Client: The target is a protein tyrosine phosphatase: MPVRICFVCLGNICRSPTAEATMRRLLEAEQLTALVQIDSAGTGDWHVGHPPDRRAREAGSRRGLDVRGPARRVTTEDFDYFDYLIVMDHSNLADLRELAPHEEAHGKIQLLRDFDPHSPQDAEVPDPYYGEGDGFETVLDICEAACRGLLQHIRERHRL

The starting minibinder is: GKRTPADEARFQRLMKWFEKEARKYLKKQGYSEGKFERFMEHMNRQLRGYFYANKDKMTDEEFKEVMLTPGD

Modelled complex:
Amino acid sequence: MPVRICFVCLGNICRSPTAEATMRRLLEAEQLTALVQIDSAGTGDWHVGHPPDRRAREAGSRRGLDVRGPARRVTTEDFDYFDYLIVMDHSNLADLRELAPHEEAHGKIQLLRDFDPHSPQDAEVPDPYYGEGDGFETVLDICEAACRGLLQHIRERHRL
Amino acid sequence: GKRTPADEARFQRLMKWFEKEARKYLKKQGYSEGKFERFMEHMNRQLRGYFYANKDKMTDEEFKEVMLTPGD
Repeated sequence: MPVRICFVCLGNICRSPTAEATMRRLLEAEQLTALVQIDSAGTGDWHVGHPPDRRAREAGSRRGLDVRGPARRVTTEDFDYFDYLIVMDHSNLADLRELAPHEEAHGKIQLLRDFDPHSPQDAEVPDPYYGEGDGFETVLDICEAACRGLLQHIRERHRL
Repeated sequence: GKRTPADEARFQRLMKWFEKEARKYLKKQGYSEGKFERFMEHMNRQLRGYFYANKDKMTDEEFKEVMLTPGD
């Protein structure tokens, strides 16, 4: 059975697709794509059906990443399907705890940056949507560091 | 520019308009009151920075168009 991971943010057009693309590249580099499956989703539905933000796609492309969509809303079924629901900020965390079908599912919800050993505790991935142009590069830097830590955690816990 | 009481009043009027629009849409999408409050807190933080960075070069209508495309 593969380990299944879903990255979750508000709109599923900037942060979570970037995290997904970053993780995909790491899994490919370590030949783990058959053992670890990934997806992304949003807590809101404003952007459902749309591709990732062009700025996120362009910033990702400059690093060789394919940031892809379309955006979808997270559902209660995702709690059964995925082993990990990795959120970008505390608002995402609260939204997923409210959506969760039962209390045991709360344990599947974790902040992305909790996997970065060099981040402060409870650190968030900032929403770049309304910010200045380098916010998308900041998200990429954060995802690189945190996804490497997540991959190490997955390999250790699941003996991959 | 400087942050004045008039600028803050303008921002608050824009946010009041946005709250009314967002409540209509998100109520149809089944948002709980708690989820709506978290959404509005997030948007207030994001849009405040955006407003003050652009207040001297954007009209209210231009701000409203940007606000109708919520964050990521």

Consultant: Every structure and effect on binding here is a computational prediction, not a measurement.

Client: Tell me if making Gln46→Asn, Ala53→Arg and Pro70→Gly in the binder compromises binding.

Consultant: It doesn't; predicted binding strengthens. In binder helix 2, Ala53 had no steady contact, whereas Arg53 hydrogen-bonds to the target's Tyr130 backbone and lies against Gly131 and Glu132. Gly70, in the binder's tail, trades target Trp46 and His47 for a backbone hydrogen bond to Tyr130. Binder Asn46 keeps target Tyr130 but leaves Asp127. A closer hold on the Tyr130 loop may explain the gain, though no single substitution can be credited. This becomes the working design.

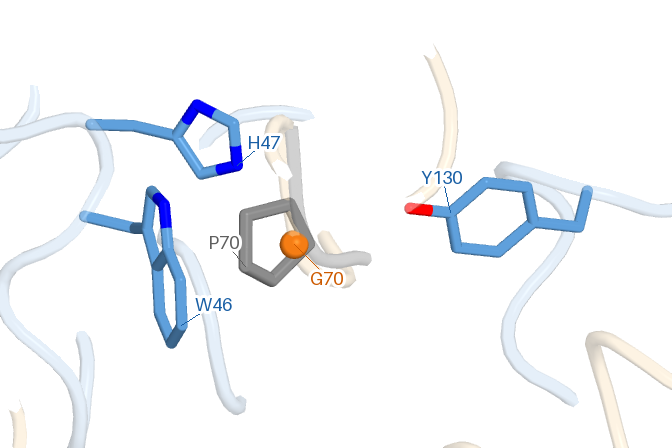
Pro70→Gly, with the old side chain gray, the new residue orange, and target Trp46, His47 and Tyr130 blue. Only one of the repeated predictions is pictured each time, with dashes for its possible hydrogen bonds; a bond that most other predictions lack is treated as absent in the text.

Client: Does it bind better with Phe39→Trp, Val66→Ile and Asp72→Phe?

Consultant: No, it is predicted to bind far worse. The binder's terminal Asp72 sat in the target's phosphate-binding loop, hydrogen-bonding with the Gly11 to Ile13 backbone and pairing with Arg15, perhaps imitating phosphate. Phe72 moves out to target Trp46 and His47. Binder positions 39 and 66 keep their partners, so the vacated pocket is the likeliest cause.

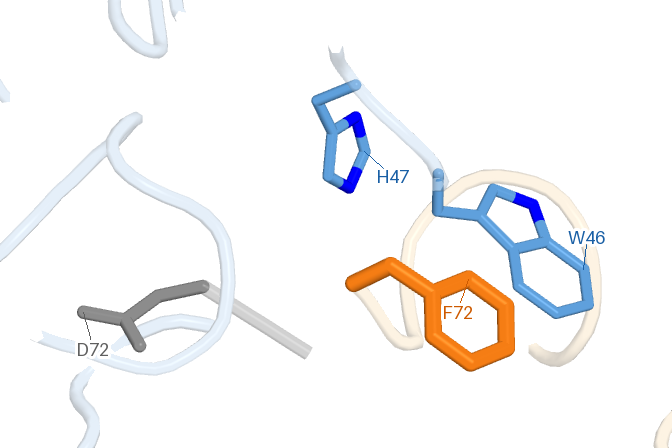
Asp72→Phe near target Trp46 and His47, with the old binder laid onto the new pose.

Client: Tell me what Arg38→Asn does to affinity.

Consultant: It lowers predicted affinity sharply. From binder helix 2, Arg38 lay along a target helix, touching Ser91 and Ala94 and forming salt bridges with Asp95 and Glu98. Short, neutral asparagine manages only a hydrogen bond to Asp95, suggesting that this acidic patch wants reach and positive charge.

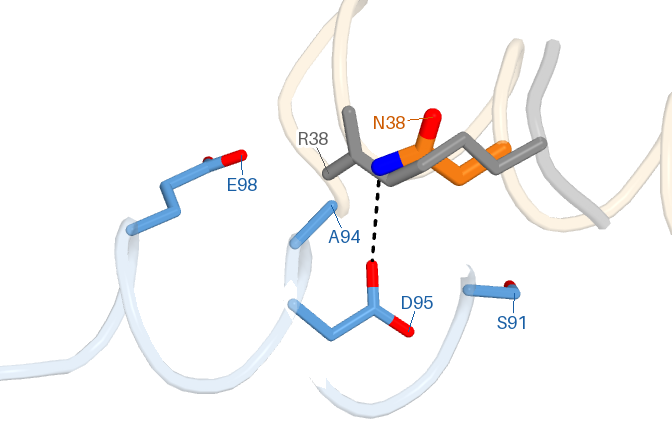
Arg38→Asn beside target Ser91, Ala94, Asp95 and Glu98.

Client: Would I regret ordering Tyr31→Glu, Asn46→Ala and Thr69→Ser, binding-wise?

Consultant: Not really; modelled binding is about the same. Binder Tyr31 only grazed the target, while Glu31 forms a salt bridge with its Arg73. Binder Ala46 still touches target Tyr130, but Ser69 lacks threonine's hydrogen bonds to target Tyr129 and Tyr130. Gains and losses may cancel, and the working design stays.

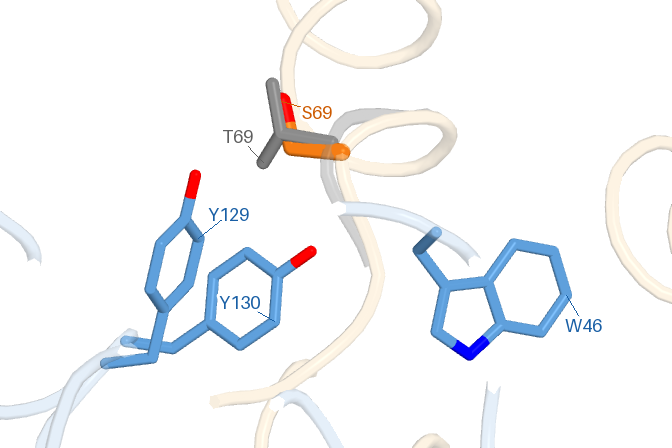
Thr69→Ser near target Trp46, Tyr129 and Tyr130.

Client: Predict the direction in which Gln29→Lys shifts affinity.

Consultant: Upward; affinity is expected to rise. In binder helix 1, glutamine merely brushed target Asp45 and Arg73. Lysine forms a salt bridge with Asp45, and binder Tyr25 and Tyr31 gain hydrogen bonds to that residue too. Matching its charge probably settles this edge of the interface. Lys29 joins the working design.

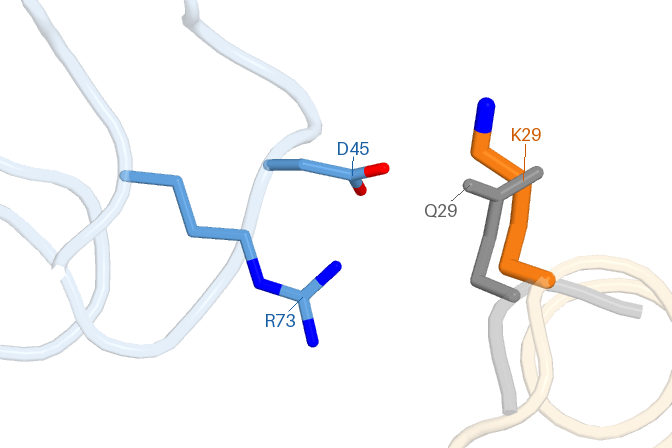
Gln29→Lys beside target Asp45 and Arg73.

Client: Tell me if Lys29→Arg, Arg38→Lys and Tyr50→Gln compromise binding.

Consultant: Yes, severely in the prediction, which finds no reliable placement for the mutant. The old residues engaged the target's Asp45, acidic helix and Tyr130, respectively. Preserving the positive charges is not enough in this combination, but without trustworthy new contacts I can't divide the blame.

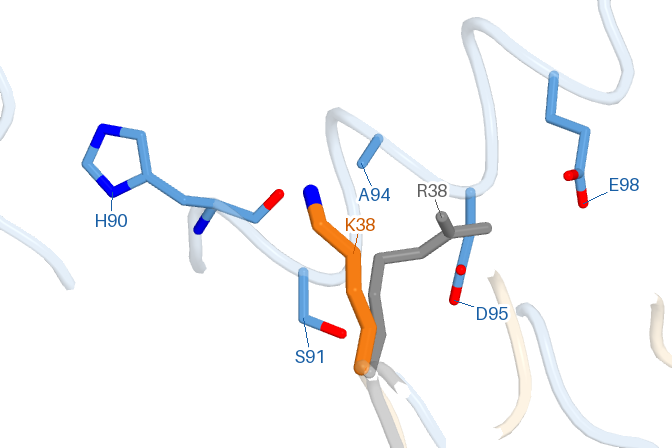
Arg38→Lys laid onto the earlier design's pose, near target Ser91, Asp95 and Glu98.

Client: Is binding better with Tyr25→Arg, Tyr31→His and Arg38→Met?

Consultant: No, computed binding is far worse, and the binder's position becomes uncertain. Both binder tyrosines hydrogen-bonded to target Asp45, and methionine cannot reproduce Arg38's salt bridges. Losing those might suffice, judging from Arg38→Asn.

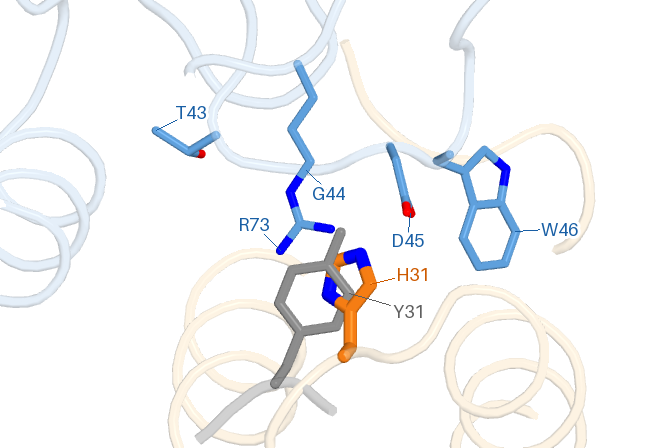
Tyr31→His near target Gly44, Asp45 and Arg73.

Client: What do Tyr31→Trp, Lys35→Ser and Val66→Phe do to affinity?

Consultant: They lower predicted affinity greatly. Binder Ser35 hydrogen-bonds to target Asp95 and Glu98, where lysine had a salt bridge with Asp95. Binder Trp31 retains a hydrogen bond to target Asp45, but binder Tyr25 loses its own and Lys29 loses its salt bridge. Since binder Phe66 keeps valine's contacts, I suspect the disturbed polar network.

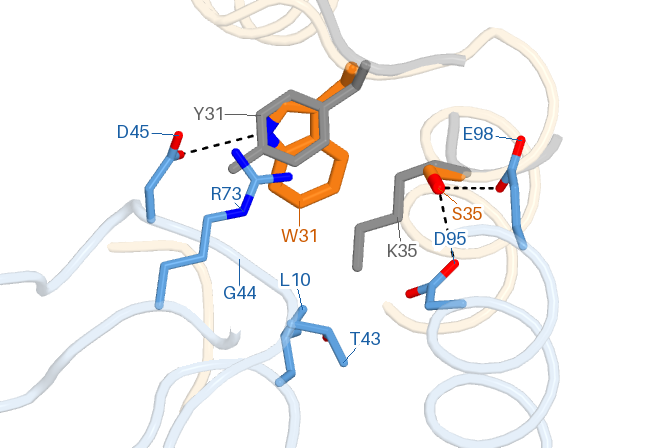
Tyr31→Trp and Lys35→Ser near target Asp45, Arg73, Asp95 and Glu98.

Client: Is a mutant with Tyr25→His, Arg38→His and Asn46→Glu something I'd regret ordering?

Consultant: Probably; predicted binding gets far worse, with no dependable bound arrangement. Histidine is shorter than arginine and mostly neutral, so it probably serves target Asp95 and Glu98 poorly. The other substitutions put contacts with target Asp45, Trp46 and Tyr130 at risk.

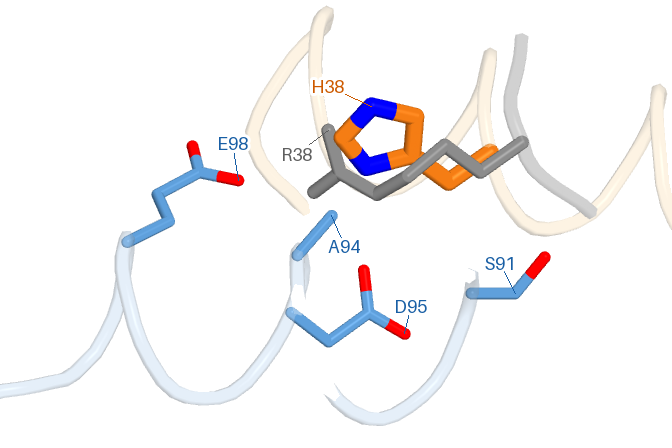
Arg38→His beside target Ser91, Ala94, Asp95 and Glu98.

Client: Which way does Met43→Ala shift affinity?

Consultant: Downward; a large drop is expected. Met43 reached from binder helix 2 to target Tyr130, while alanine makes no lasting contact. That nonpolar support for the ring appears important.

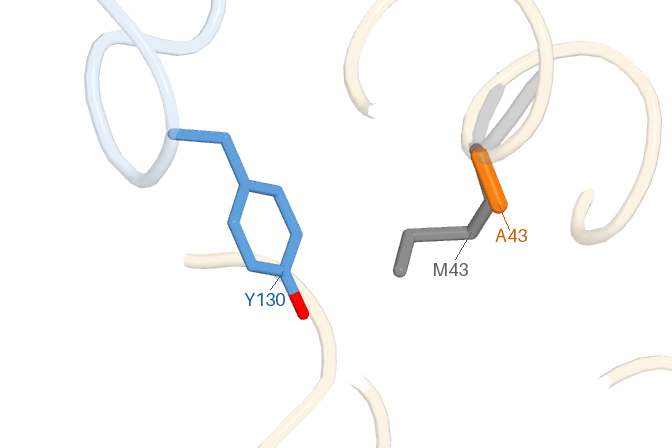
Met43→Ala beside target Tyr130.

Client: Tell me if Tyr25→Trp, Phe39→Arg and Asn46→Phe compromise binding.

Consultant: Yes, modelled binding suffers badly. Binder Trp25 loses tyrosine's hold on target Asp45 and Trp46. Binder Arg39 keeps target Trp46 but loses Leu10, and its charge may be unwelcome on that nonpolar patch. Binder Phe46 still meets target Tyr130.

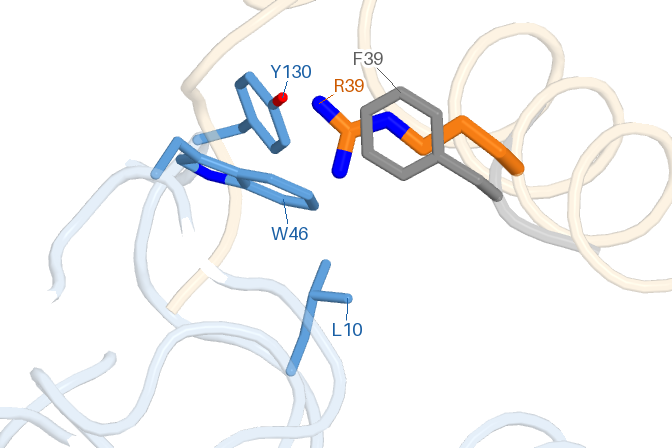
Phe39→Arg near target Leu10, Trp46 and Tyr130.

Client: Does the binder do better with Ser32→Tyr?

Consultant: No, predicted binding is far worse. Ser32, in the loop between binder helices 1 and 2, hydrogen-bonded to target Glu98; tyrosine simply rests against it. The lost bond or the added bulk could be responsible.

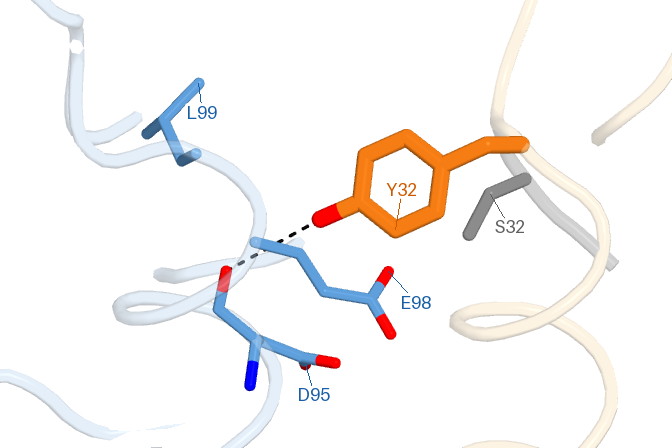
Ser32→Tyr near target Asp95, Glu98 and Leu99.

Client: Tell me what Ala6→Glu, Lys35→Phe and Thr69→Arg do to affinity.

Consultant: They raise predicted affinity. Binder Phe35 gives up lysine's hydrogen bond to target Thr43 and salt bridge with Asp95, and instead nestles against both and Trp46. Binder Arg69 stays with target His47 and Tyr129 but loses threonine's side-chain hydrogen bonds, while position 6 has no steady contact either way. The aromatic packing is a plausible cause, though not isolated. All three enter the working design.

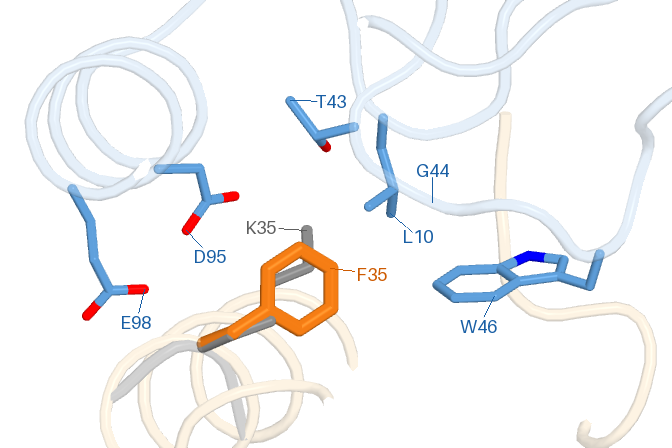
Lys35→Phe near target Thr43, Trp46 and Asp95.

Client: Would I regret ordering Asp72→Glu?

Consultant: Not really; computed binding is about unchanged. Binder Glu72 stays in the pocket, against target Ile13 and Cys14, although the salt bridge with Arg15 and the backbone bonds to Gly11 through Ile13 disappear. A new salt bridge from binder Arg53 to target Glu132 may compensate. The working design keeps Asp72.

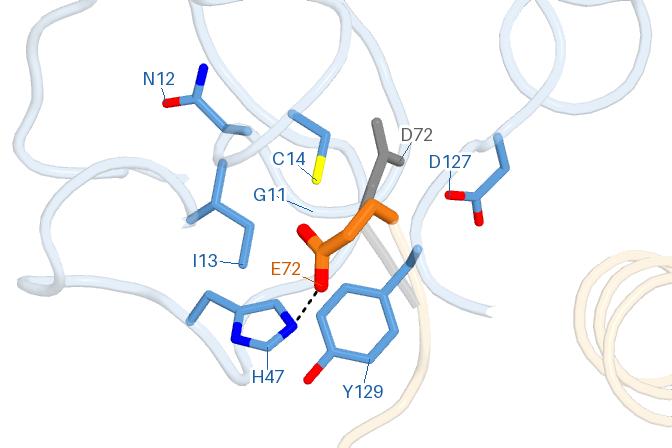
Asp72→Glu near target Ile13, Cys14, Asp127 and Tyr129.

Client: Predict how Lys29→Arg, Leu47→Phe and Gly70→Pro shift affinity.

Consultant: Downward; affinity is predicted to drop. Binder Arg29 still pairs with target Asp45, and binder Phe47 still touches target Tyr130. Pro70 lies against target Trp46 but forfeits glycine's backbone hydrogen bond to Tyr130, and binder Met67 loses its bond there too. A stiffer tail may follow that loop less well.

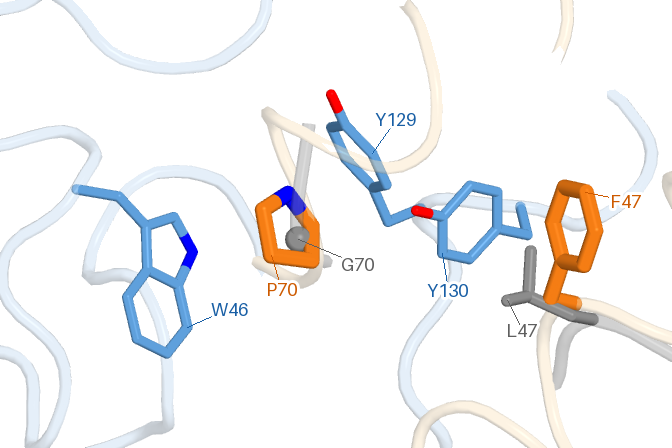
Gly70→Pro and Leu47→Phe near target Trp46, Tyr129 and Tyr130.

Client: Do Tyr25→Thr, Arg38→His and Arg53→Trp compromise binding?

Consultant: Yes, predicted binding weakens. Binder Thr25 no longer holds target Asp45 or Trp46. Binder His38 hydrogen-bonds to target Ser91 and Asp95 but forms no salt bridge. Binder Trp53 touches target Glu132 without arginine's bond to the Tyr130 backbone. Any of these losses could contribute.

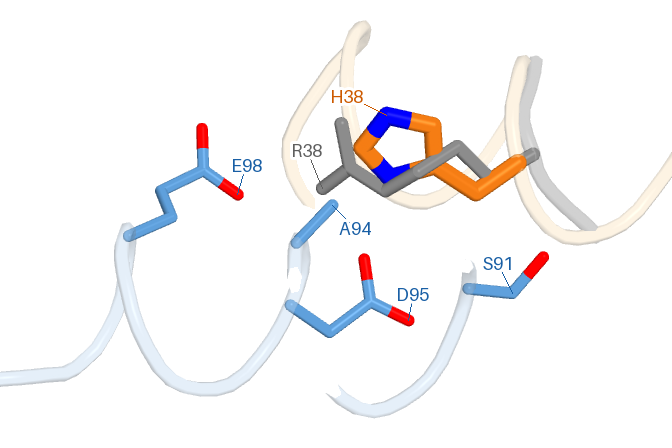
Arg38→His with target Ser91, Ala94, Asp95 and Glu98.

Client: Is binding better with Met43→Val, Tyr50→Trp and Gly70→Val?

Consultant: No, far worse by prediction. Binder Val43 falls short of target Tyr130, as alanine did. Binder Val70 contacts target Trp46 and His47 but loses glycine's bond to Tyr130, which binder Trp50 still touches. Met43→Ala makes the missing methionine my main suspect.

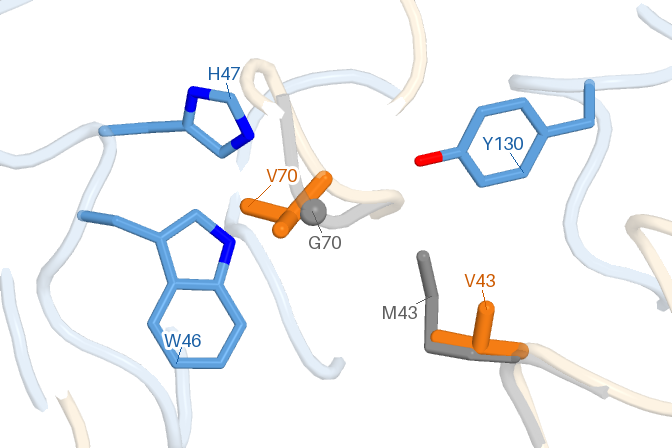
Gly70→Val and Met43→Val near target Trp46, His47 and Tyr130.

Client: What do Leu26→Val, Tyr31→Arg and Phe39→Glu do to affinity?

Consultant: They lower modelled affinity steeply. Binder Arg31 loses tyrosine's contacts with target Gly44 and Asp45 and puts a like charge beside Arg73. Binder Glu39 loses target Leu10, and binder Val26 gives up a faint touch on target Trp46. Repulsion and poorer nonpolar packing may both contribute.

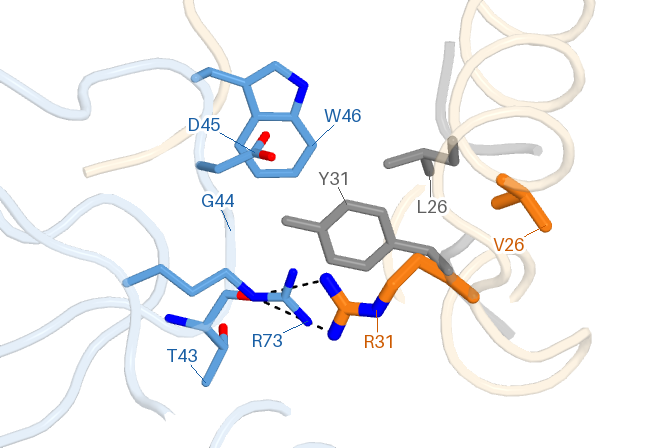
Tyr31→Arg and Leu26→Val near target Asp45, Trp46 and Arg73.

Client: Which design comes out best overall?

Consultant: The working design carrying Ala6→Glu, Gln29→Lys, Lys35→Phe, Gln46→Asn, Ala53→Arg, Thr69→Arg and Pro70→Gly. It is predicted to bind far better than the start, with a confidently modelled interface.

Its sequence is: GKRTPEDEARFQRLMKWFEKEARKYLKKKGYSEGFFERFMEHMNRNLRGYFYRNKDKMTDEEFKEVMLRGGD

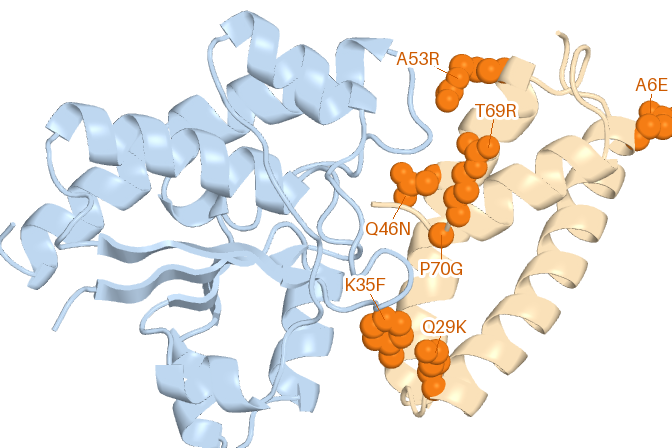
The whole final complex, with the target pale blue, the binder pale orange and side chains that differ from the start as orange spheres.

Client: So what does this target want from a binder?

Consultant: Single substitutions give the clearest guidance. The predictions favor binder Arg38, long and positive, against target Asp95 and Glu98; a small hydrogen-bonding Ser32 beside target Glu98; a positive Lys29 opposite target Asp45; and a long, nonpolar Met43 against target Tyr130.

With less certainty, because they changed alongside other positions, the predictions favor binder phenylalanines at 35 and 39 around target Trp46, tyrosines at 25 and 31 around target Asp45, and binder Arg53 and a flexible Gly70 along the target's Tyr130 loop. They also favor ending the binder with an acidic residue 72 in the phosphate pocket, where aspartate and glutamate fare similarly.

They disfavor shortening binder position 43, replacing Arg38 or putting a bulky ring at 32. More tentatively, they argue against either charge at 39, an aromatic at 72, and a positive residue at 31 next to target Arg73.